# Side-chain edits to a minibinder against a DUF4158 protein

A lysine on a loop supplies the one positive side chain in a site otherwise dominated by glutamates and hydrophobic residues. The site belongs to our target, a DUF4158 domain-containing protein from Streptomycetaceae.

Target sequence: MRQEWSPEDVVACWTLVDGDWDLVANKTGPTRLGFSLVLKFFELEGRFPESIEEIPQEAVEYVAVLVKVLAGDFAGYSLTGRTAEYHRAQIREA

The starting design is an 81-residue minibinder: SPYAILKNPAVQDILDLFRAIVRFIKAEGENIERRVKFLFLIIVKVIKEENGLSKKQVDAVSEELNKIIKEEGLDLSFSYN

Predicted structure:
Amino acid sequence: MRQEWSPEDVVACWTLVDGDWDLVANKTGPTRLGFSLVLKFFELEGRFPESIEEIPQEAVEYVAVLVKVLAGDFAGYSLTGRTAEYHRAQIREA
Amino acid sequence: SPYAILKNPAVQDILDLFRAIVRFIKAEGENIERRVKFLFLIIVKVIKEENGLSKKQVDAVSEELNKIIKEEGLDLSFSYN
Repeated sequence: MRQEWSPEDVVACWTLVDGDWDLVANKTGPTRLGFSLVLKFFELEGRFPESIEEIPQEAVEYVAVLVKVLAGDFAGYSLTGRTAEYHRAQIREA
Repeated sequence: SPYAILKNPAVQDILDLFRAIVRFIKAEGENIERRVKFLFLIIVKVIKEENGLSKKQVDAVSEELNKIIKEEGLDLSFSYN
């Protein structure tokens, strides 16, 4: 994932669209933010992030506004474990 | 009044989130000015486009965001173009 982002690029690439919101609808708190970021990363890269540091901080902070969750809560989303595996399966099938 | 947009509940929700994220950025202490500036620009852009704001309304939103930044203890101020 590239590291330099303009405000225009962040809005263009990281805004949730109608299909994204269908998948996000039943998620809350840190799971809602983490799921949204992993979803948009997958749409942009065609793969899942290997670490939370791969996701640009600007995108984390923007998506946090969009989904109404505190940006600090993303640190609580684990990329490993059963919840993340379930999320990845949902994203692949969408 | 261009300040009437600030009474919109959806805008107030966004302002509350902006304050919380600025507070988080300040507490983390890394790249504060760059991150707060970036968030400022995005928030103004989003509010402007969602509401079809005039220049005076954009200035009013910008002023309120800068007020929030100052209230959170940061000596920073930005302009939207």

All structures here, and all effects on binding, are computed rather than measured. At the outset, binder helix 3 lies across target residues including P7, V10, E61, Y62 and V65, while helix 2 runs alongside and reaches the lysine, K68. Each edit is made on the running best and compared with it.

1. I to N at position 25 is predicted to be affinity-reducing. Binder I25, on helix 2, rests against target E61, and the asparagine variant cannot be placed on the target reliably. Losing a hydrophobic side chain may be the cost, but there are no dependable new contacts to check.

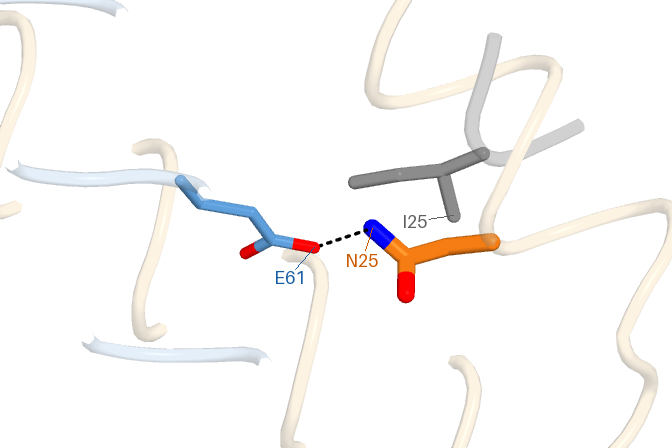
I to N at position 25 beside target E61, with the old side chain gray, the new one orange and the target blue. Only one of the repeated predictions is pictured each time, with dashes for its possible hydrogen bonds; the description keeps to bonds found in a majority of the models.

2. Assuming the binder acquires L to H at position 39, the complex is expected to be less stable. Binder L39, on helix 3, also lies against target E61. The variant's binding mode is uncertain, so I can only infer that a polar ring substitutes poorly for leucine.

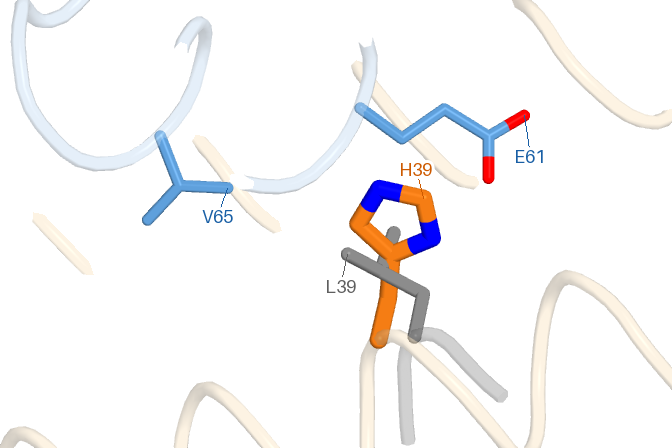
L to H at position 39, with target E61 and V65.

3. For predicted binding, R to K at position 35 is very harmful. From helix 3, the arginine touches target Q57 and forms a salt bridge with E61, whereas lysine yields no trustworthy complex. The charge is unchanged, which suggests that arginine's reach or its broad hydrogen-bonding head matters.

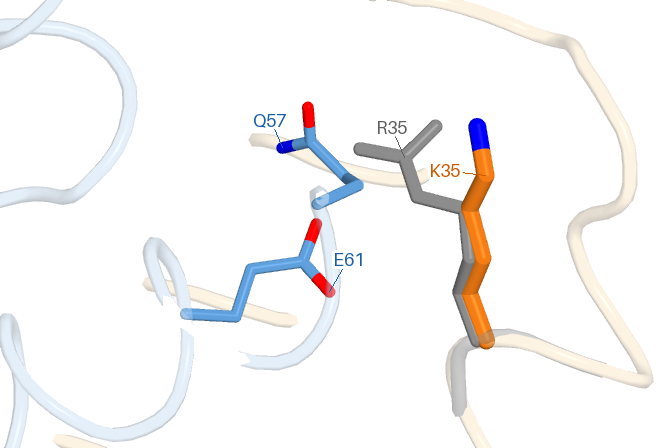
R to K at position 35, laid onto the earlier design's pose, with target Q57 and E61.

4. The computed call for L to R at position 39 is a large loss. Leucine's contact with target E61 again gives way to an uncertain arrangement. A nearby glutamate might seem to invite arginine, but both replacements point to a need for nonpolar packing here.

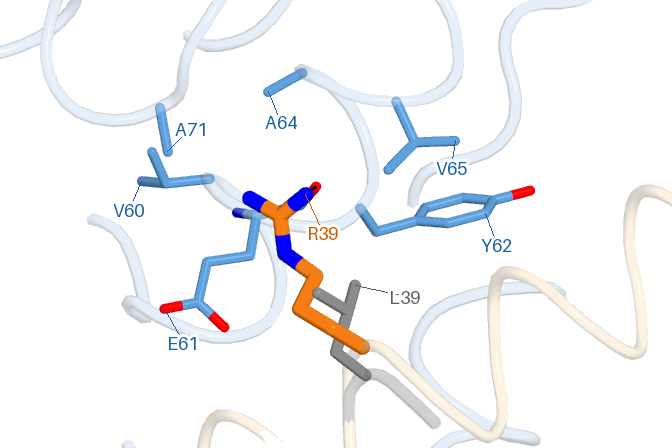
L to R at position 39, among target residues including E61, Y62 and V65.

5. As a result of F to Q at position 38, predicted affinity falls sharply. This helix 3 phenylalanine spans target W5, S6, P7, V10 and E58. The variant has no reliable placement, probably because a flexible amide cannot cover that surface as a ring does.

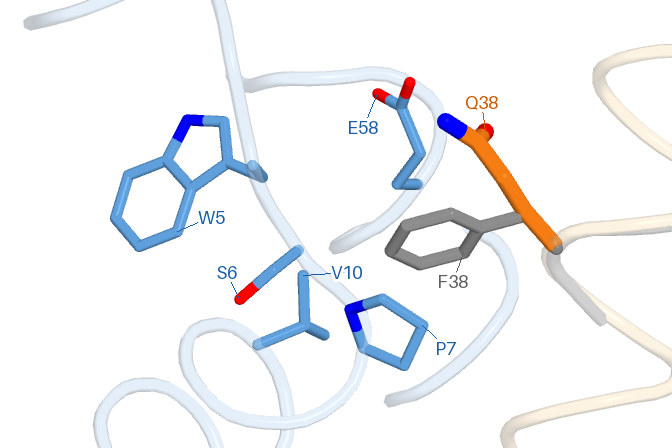
F to Q at position 38, laid onto the earlier design's pose, with target W5, S6, P7, V10 and E58.

6. Modelled binding with D to N at position 75 holds. Neither side chain on this binder loop keeps contact with the target, so its charge seems unimportant. The starting design remains the running best.

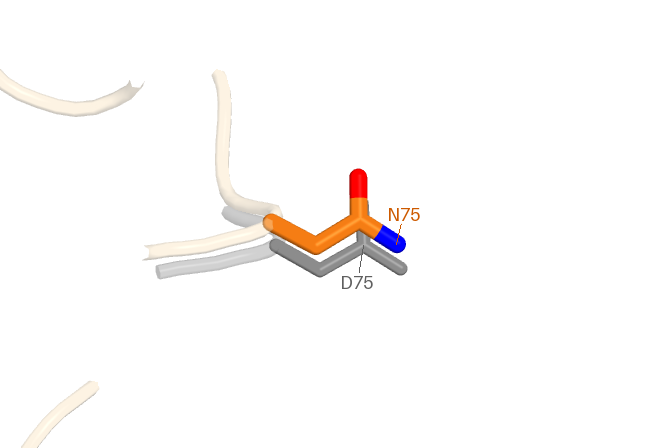
D to N at position 75, with no target residue close enough to draw.

7. I to S at position 21 is predicted to be affinity-enhancing. On helix 2, isoleucine contacts target E61 and A71, while serine only grazes L70. Elsewhere, binder L17, F38 and V46 pick up target L70, E61 and V65 respectively; binder I25 leaves target E61, and F38 leaves target W5 and S6. The smaller residue may let the helices settle differently. The edit is carried forward.

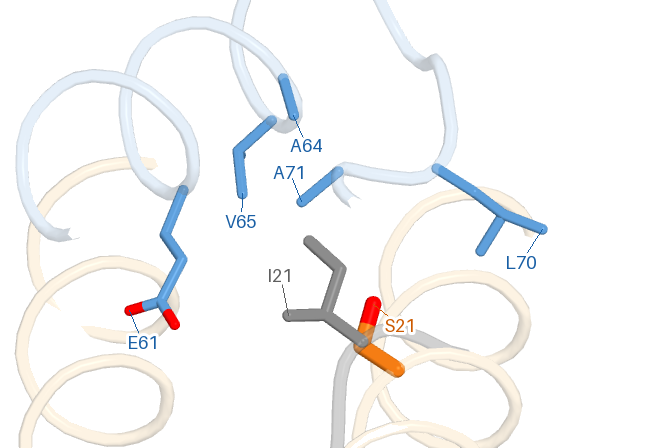
I to S at position 21, with target E61, A64, V65, L70 and A71.

8. If the binder takes V to F at position 46, the modelled complex is less stable. This helix 3 position trades target V65 for L66. Binder L17 and F38 lose target L70 and E61 respectively, although binder D13 pairs with target K68 and F38 regains target S6. The ring's bulk probably disturbs the fit, and valine stays.

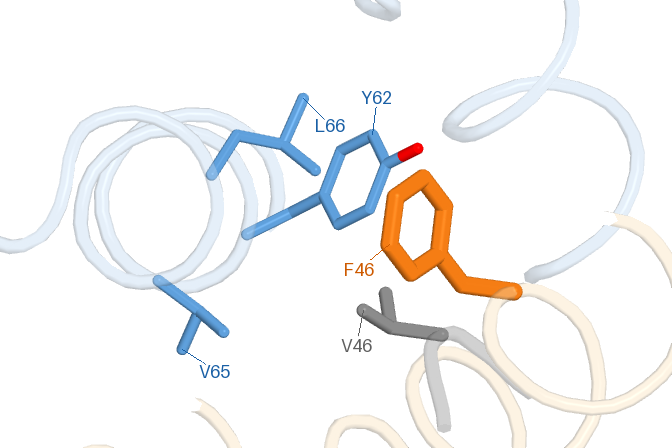
V to F at position 46, with target Y62, V65 and L66.

9. For predicted binding, K to E at position 56 is inconsequential. Neither residue on helix 4 makes a lasting target contact, which likely explains why even a charge reversal is tolerated. The edit is not kept.

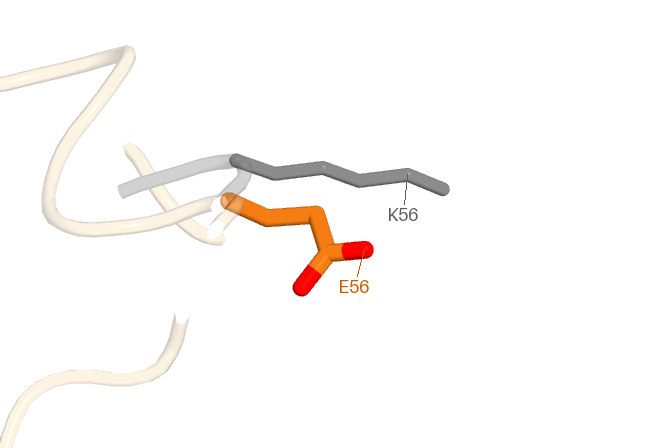
K to E at position 56, with no target residue near enough to show.

10. The computed call for K to H at position 45 is a large gain. Both side chains reach from helix 3 to target V11. Binder I14 now touches target K68 and binder E50 forms a salt bridge with it, while the bridge from binder R34 to target E58 goes. A compact, mostly neutral ring may suit valine better than a charged lysine does, though the local contact alone does not explain so large an effect. This becomes the running best.

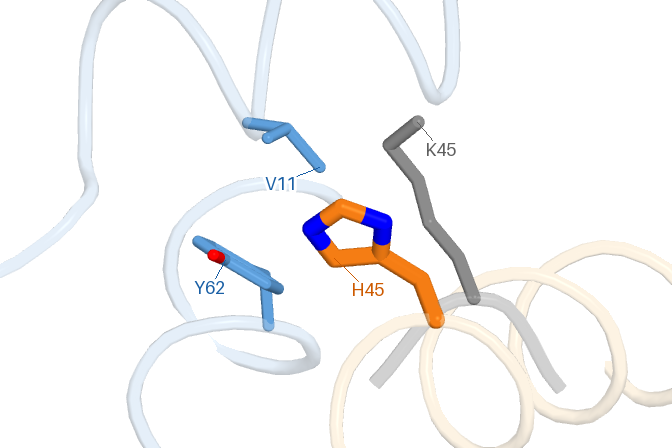
K to H at position 45, with target V11 and Y62.

11. As a result of I to D at position 14, predicted affinity rises. On helix 2, simple packing against target K68 becomes a salt bridge. Binder V46 also gains target L66, while binder L17 loses target V65. A second carboxylate near the lysine, alongside binder E50, is the plausible cause, and the edit is kept.

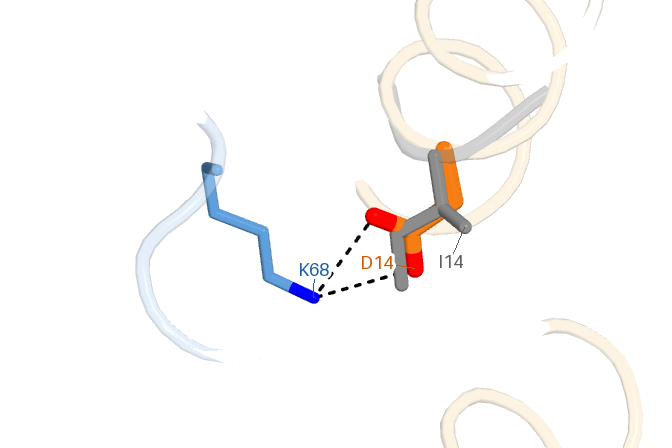
I to D at position 14, with target K68.

12. Modelled binding with F to Y at position 38 is about the same. The ring retains target P7, E58 and E61, gives up V10, and adds a hydrogen bond to the E58 backbone. Binder I42 gains target V65 as binder L41 loses target P7. Set beside the glutamine result, this suggests that the aromatic ring is what counts. Phenylalanine stays.

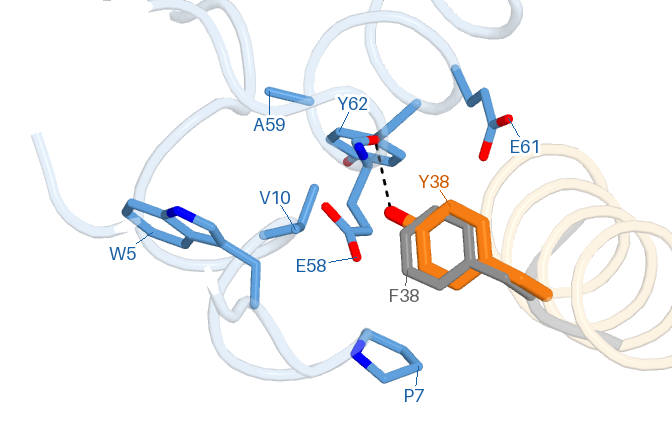
F to Y at position 38, with target residues including P7, V10, E58 and E61.

13. S to L at position 21 is classed as affinity-reducing in the prediction. Where serine brushes target L70, leucine sits against L70 and A71, and binder V46 loses target L66. Both isoleucine and leucine fare worse than serine, so bulk here may compromise packing elsewhere. Serine is retained.

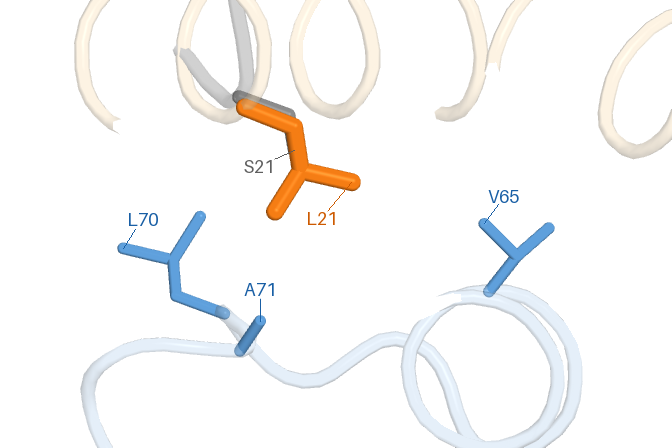
S to L at position 21, with target V65, L70 and A71.

14. Should the binder acquire L to K at position 41, the complex is expected to be about as stable as before. This helix 3 position touches target P7 either way, presumably because lysine's methylenes can stand in for leucine. The running best is unchanged.

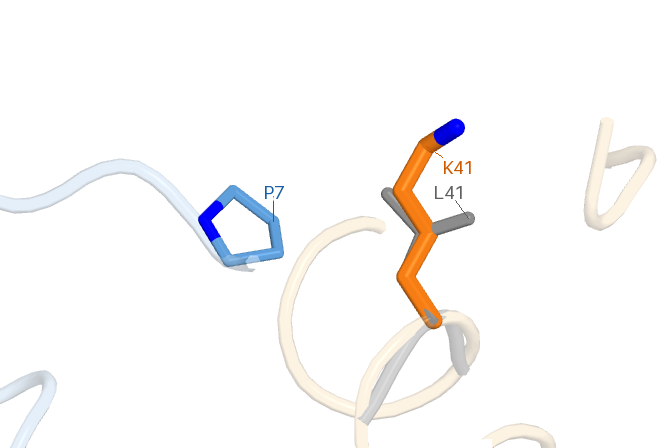
L to K at position 41, with target P7.

15. For predicted binding, A to E at position 20 makes little difference. Alanine on helix 2 just reaches target L70, and glutamate lies more fully against it. A leucine offers the carboxylate no partner, which may be why the closer contact earns nothing. Alanine stays.

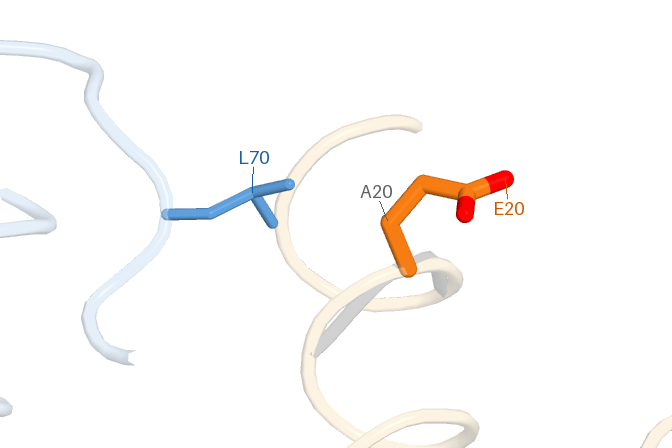
A to E at position 20, with target L70.

16. The computed call for K to F at position 37 is no change. Although on helix 3, neither side chain steadily engages the target. Binder I42 gains target V65 and binder V46 loses target Y62 and L66, with no evident net effect. The edit is dropped.

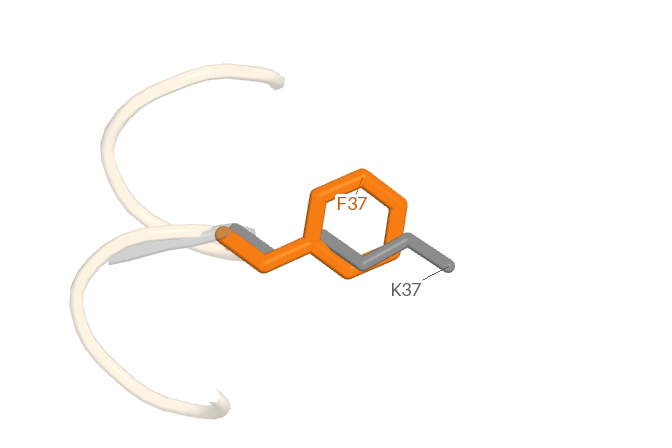
K to F at position 37, with no target residue in drawing range.

17. With D to N at position 75, now on the current running best, predicted affinity is neither gained nor lost. The loop position still has no persistent target contact, and aspartate remains.

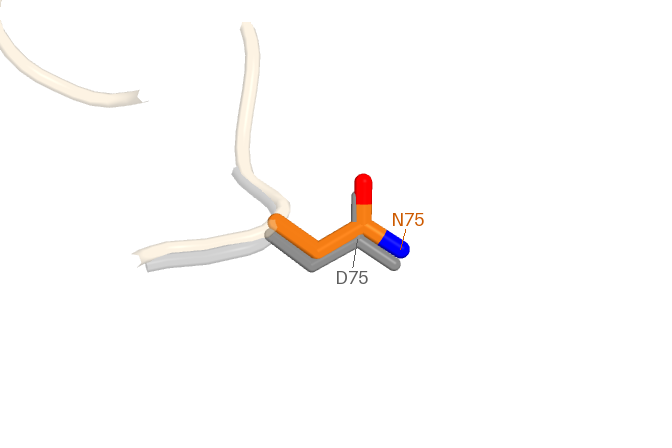
D to N at position 75, with no target residue close enough to appear.

18. Modelled binding with L to H at position 41 holds. Histidine keeps the contact with target P7, while binder I42 gains target V65 and binder V46 loses target L66. Leucine, lysine and histidine all serve, so the position appears permissive. Leucine stays.

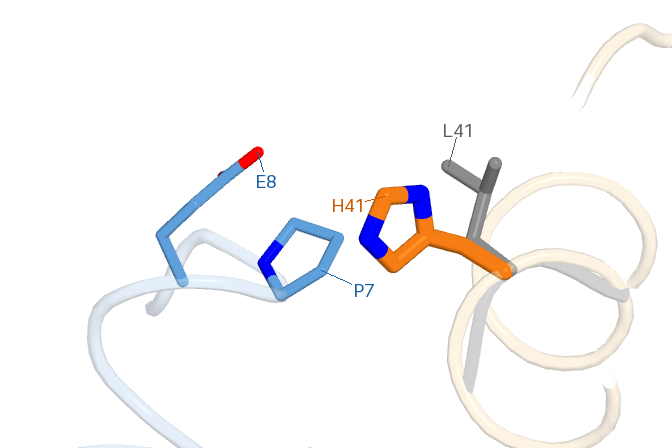
L to H at position 41, with target P7 and E8.

The best design overall carries I to S at position 21, K to H at position 45 and I to D at position 14. Its predicted binding is far better than that of the start, and its interface is modelled with confidence.

Final sequence: SPYAILKNPAVQDDLDLFRASVRFIKAEGENIERRVKFLFLIIVHVIKEENGLSKKQVDAVSEELNKIIKEEGLDLSFSYN

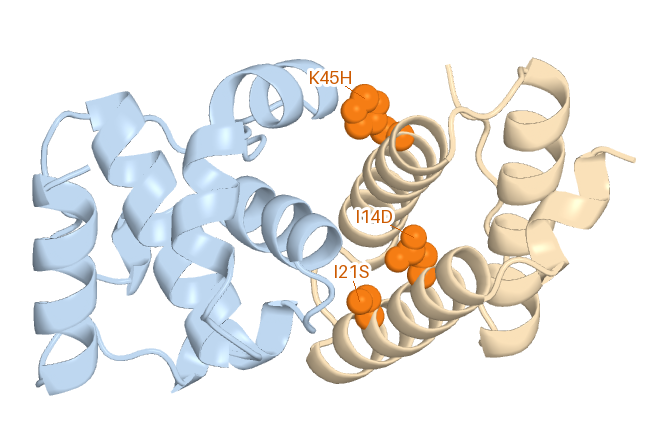
The final complex, with the target pale blue, the binder pale orange and the side chains that differ from the start as orange spheres.

The predictions favor a binder whose helix 3 carries most of the interface. They prefer an aromatic ring at position 38 over target P7, E58 and E61, arginine at 35 to pair with target E61, leucine at 39, and histidine over lysine at 45 against target V11. Binder I42, I43 and V46 together cover target Y62, V65 and L66, though only position 46 is tested.

Around the target's loop, the favored design offers K68 two acidic partners, binder D14 and E50, and keeps a small serine at 21 near target L70. Binder L17 and F24, both untested, add packing against target K68, L70 and G72.

The predictions argue against bulky hydrophobic residues at binder position 21, phenylalanine at 46, polar or charged residues at 39, loss of the ring at 38, lysine at 35 and, at least in the starting design, asparagine at 25. They are indifferent to the edits tried at 20, 37, 41, 56 and 75.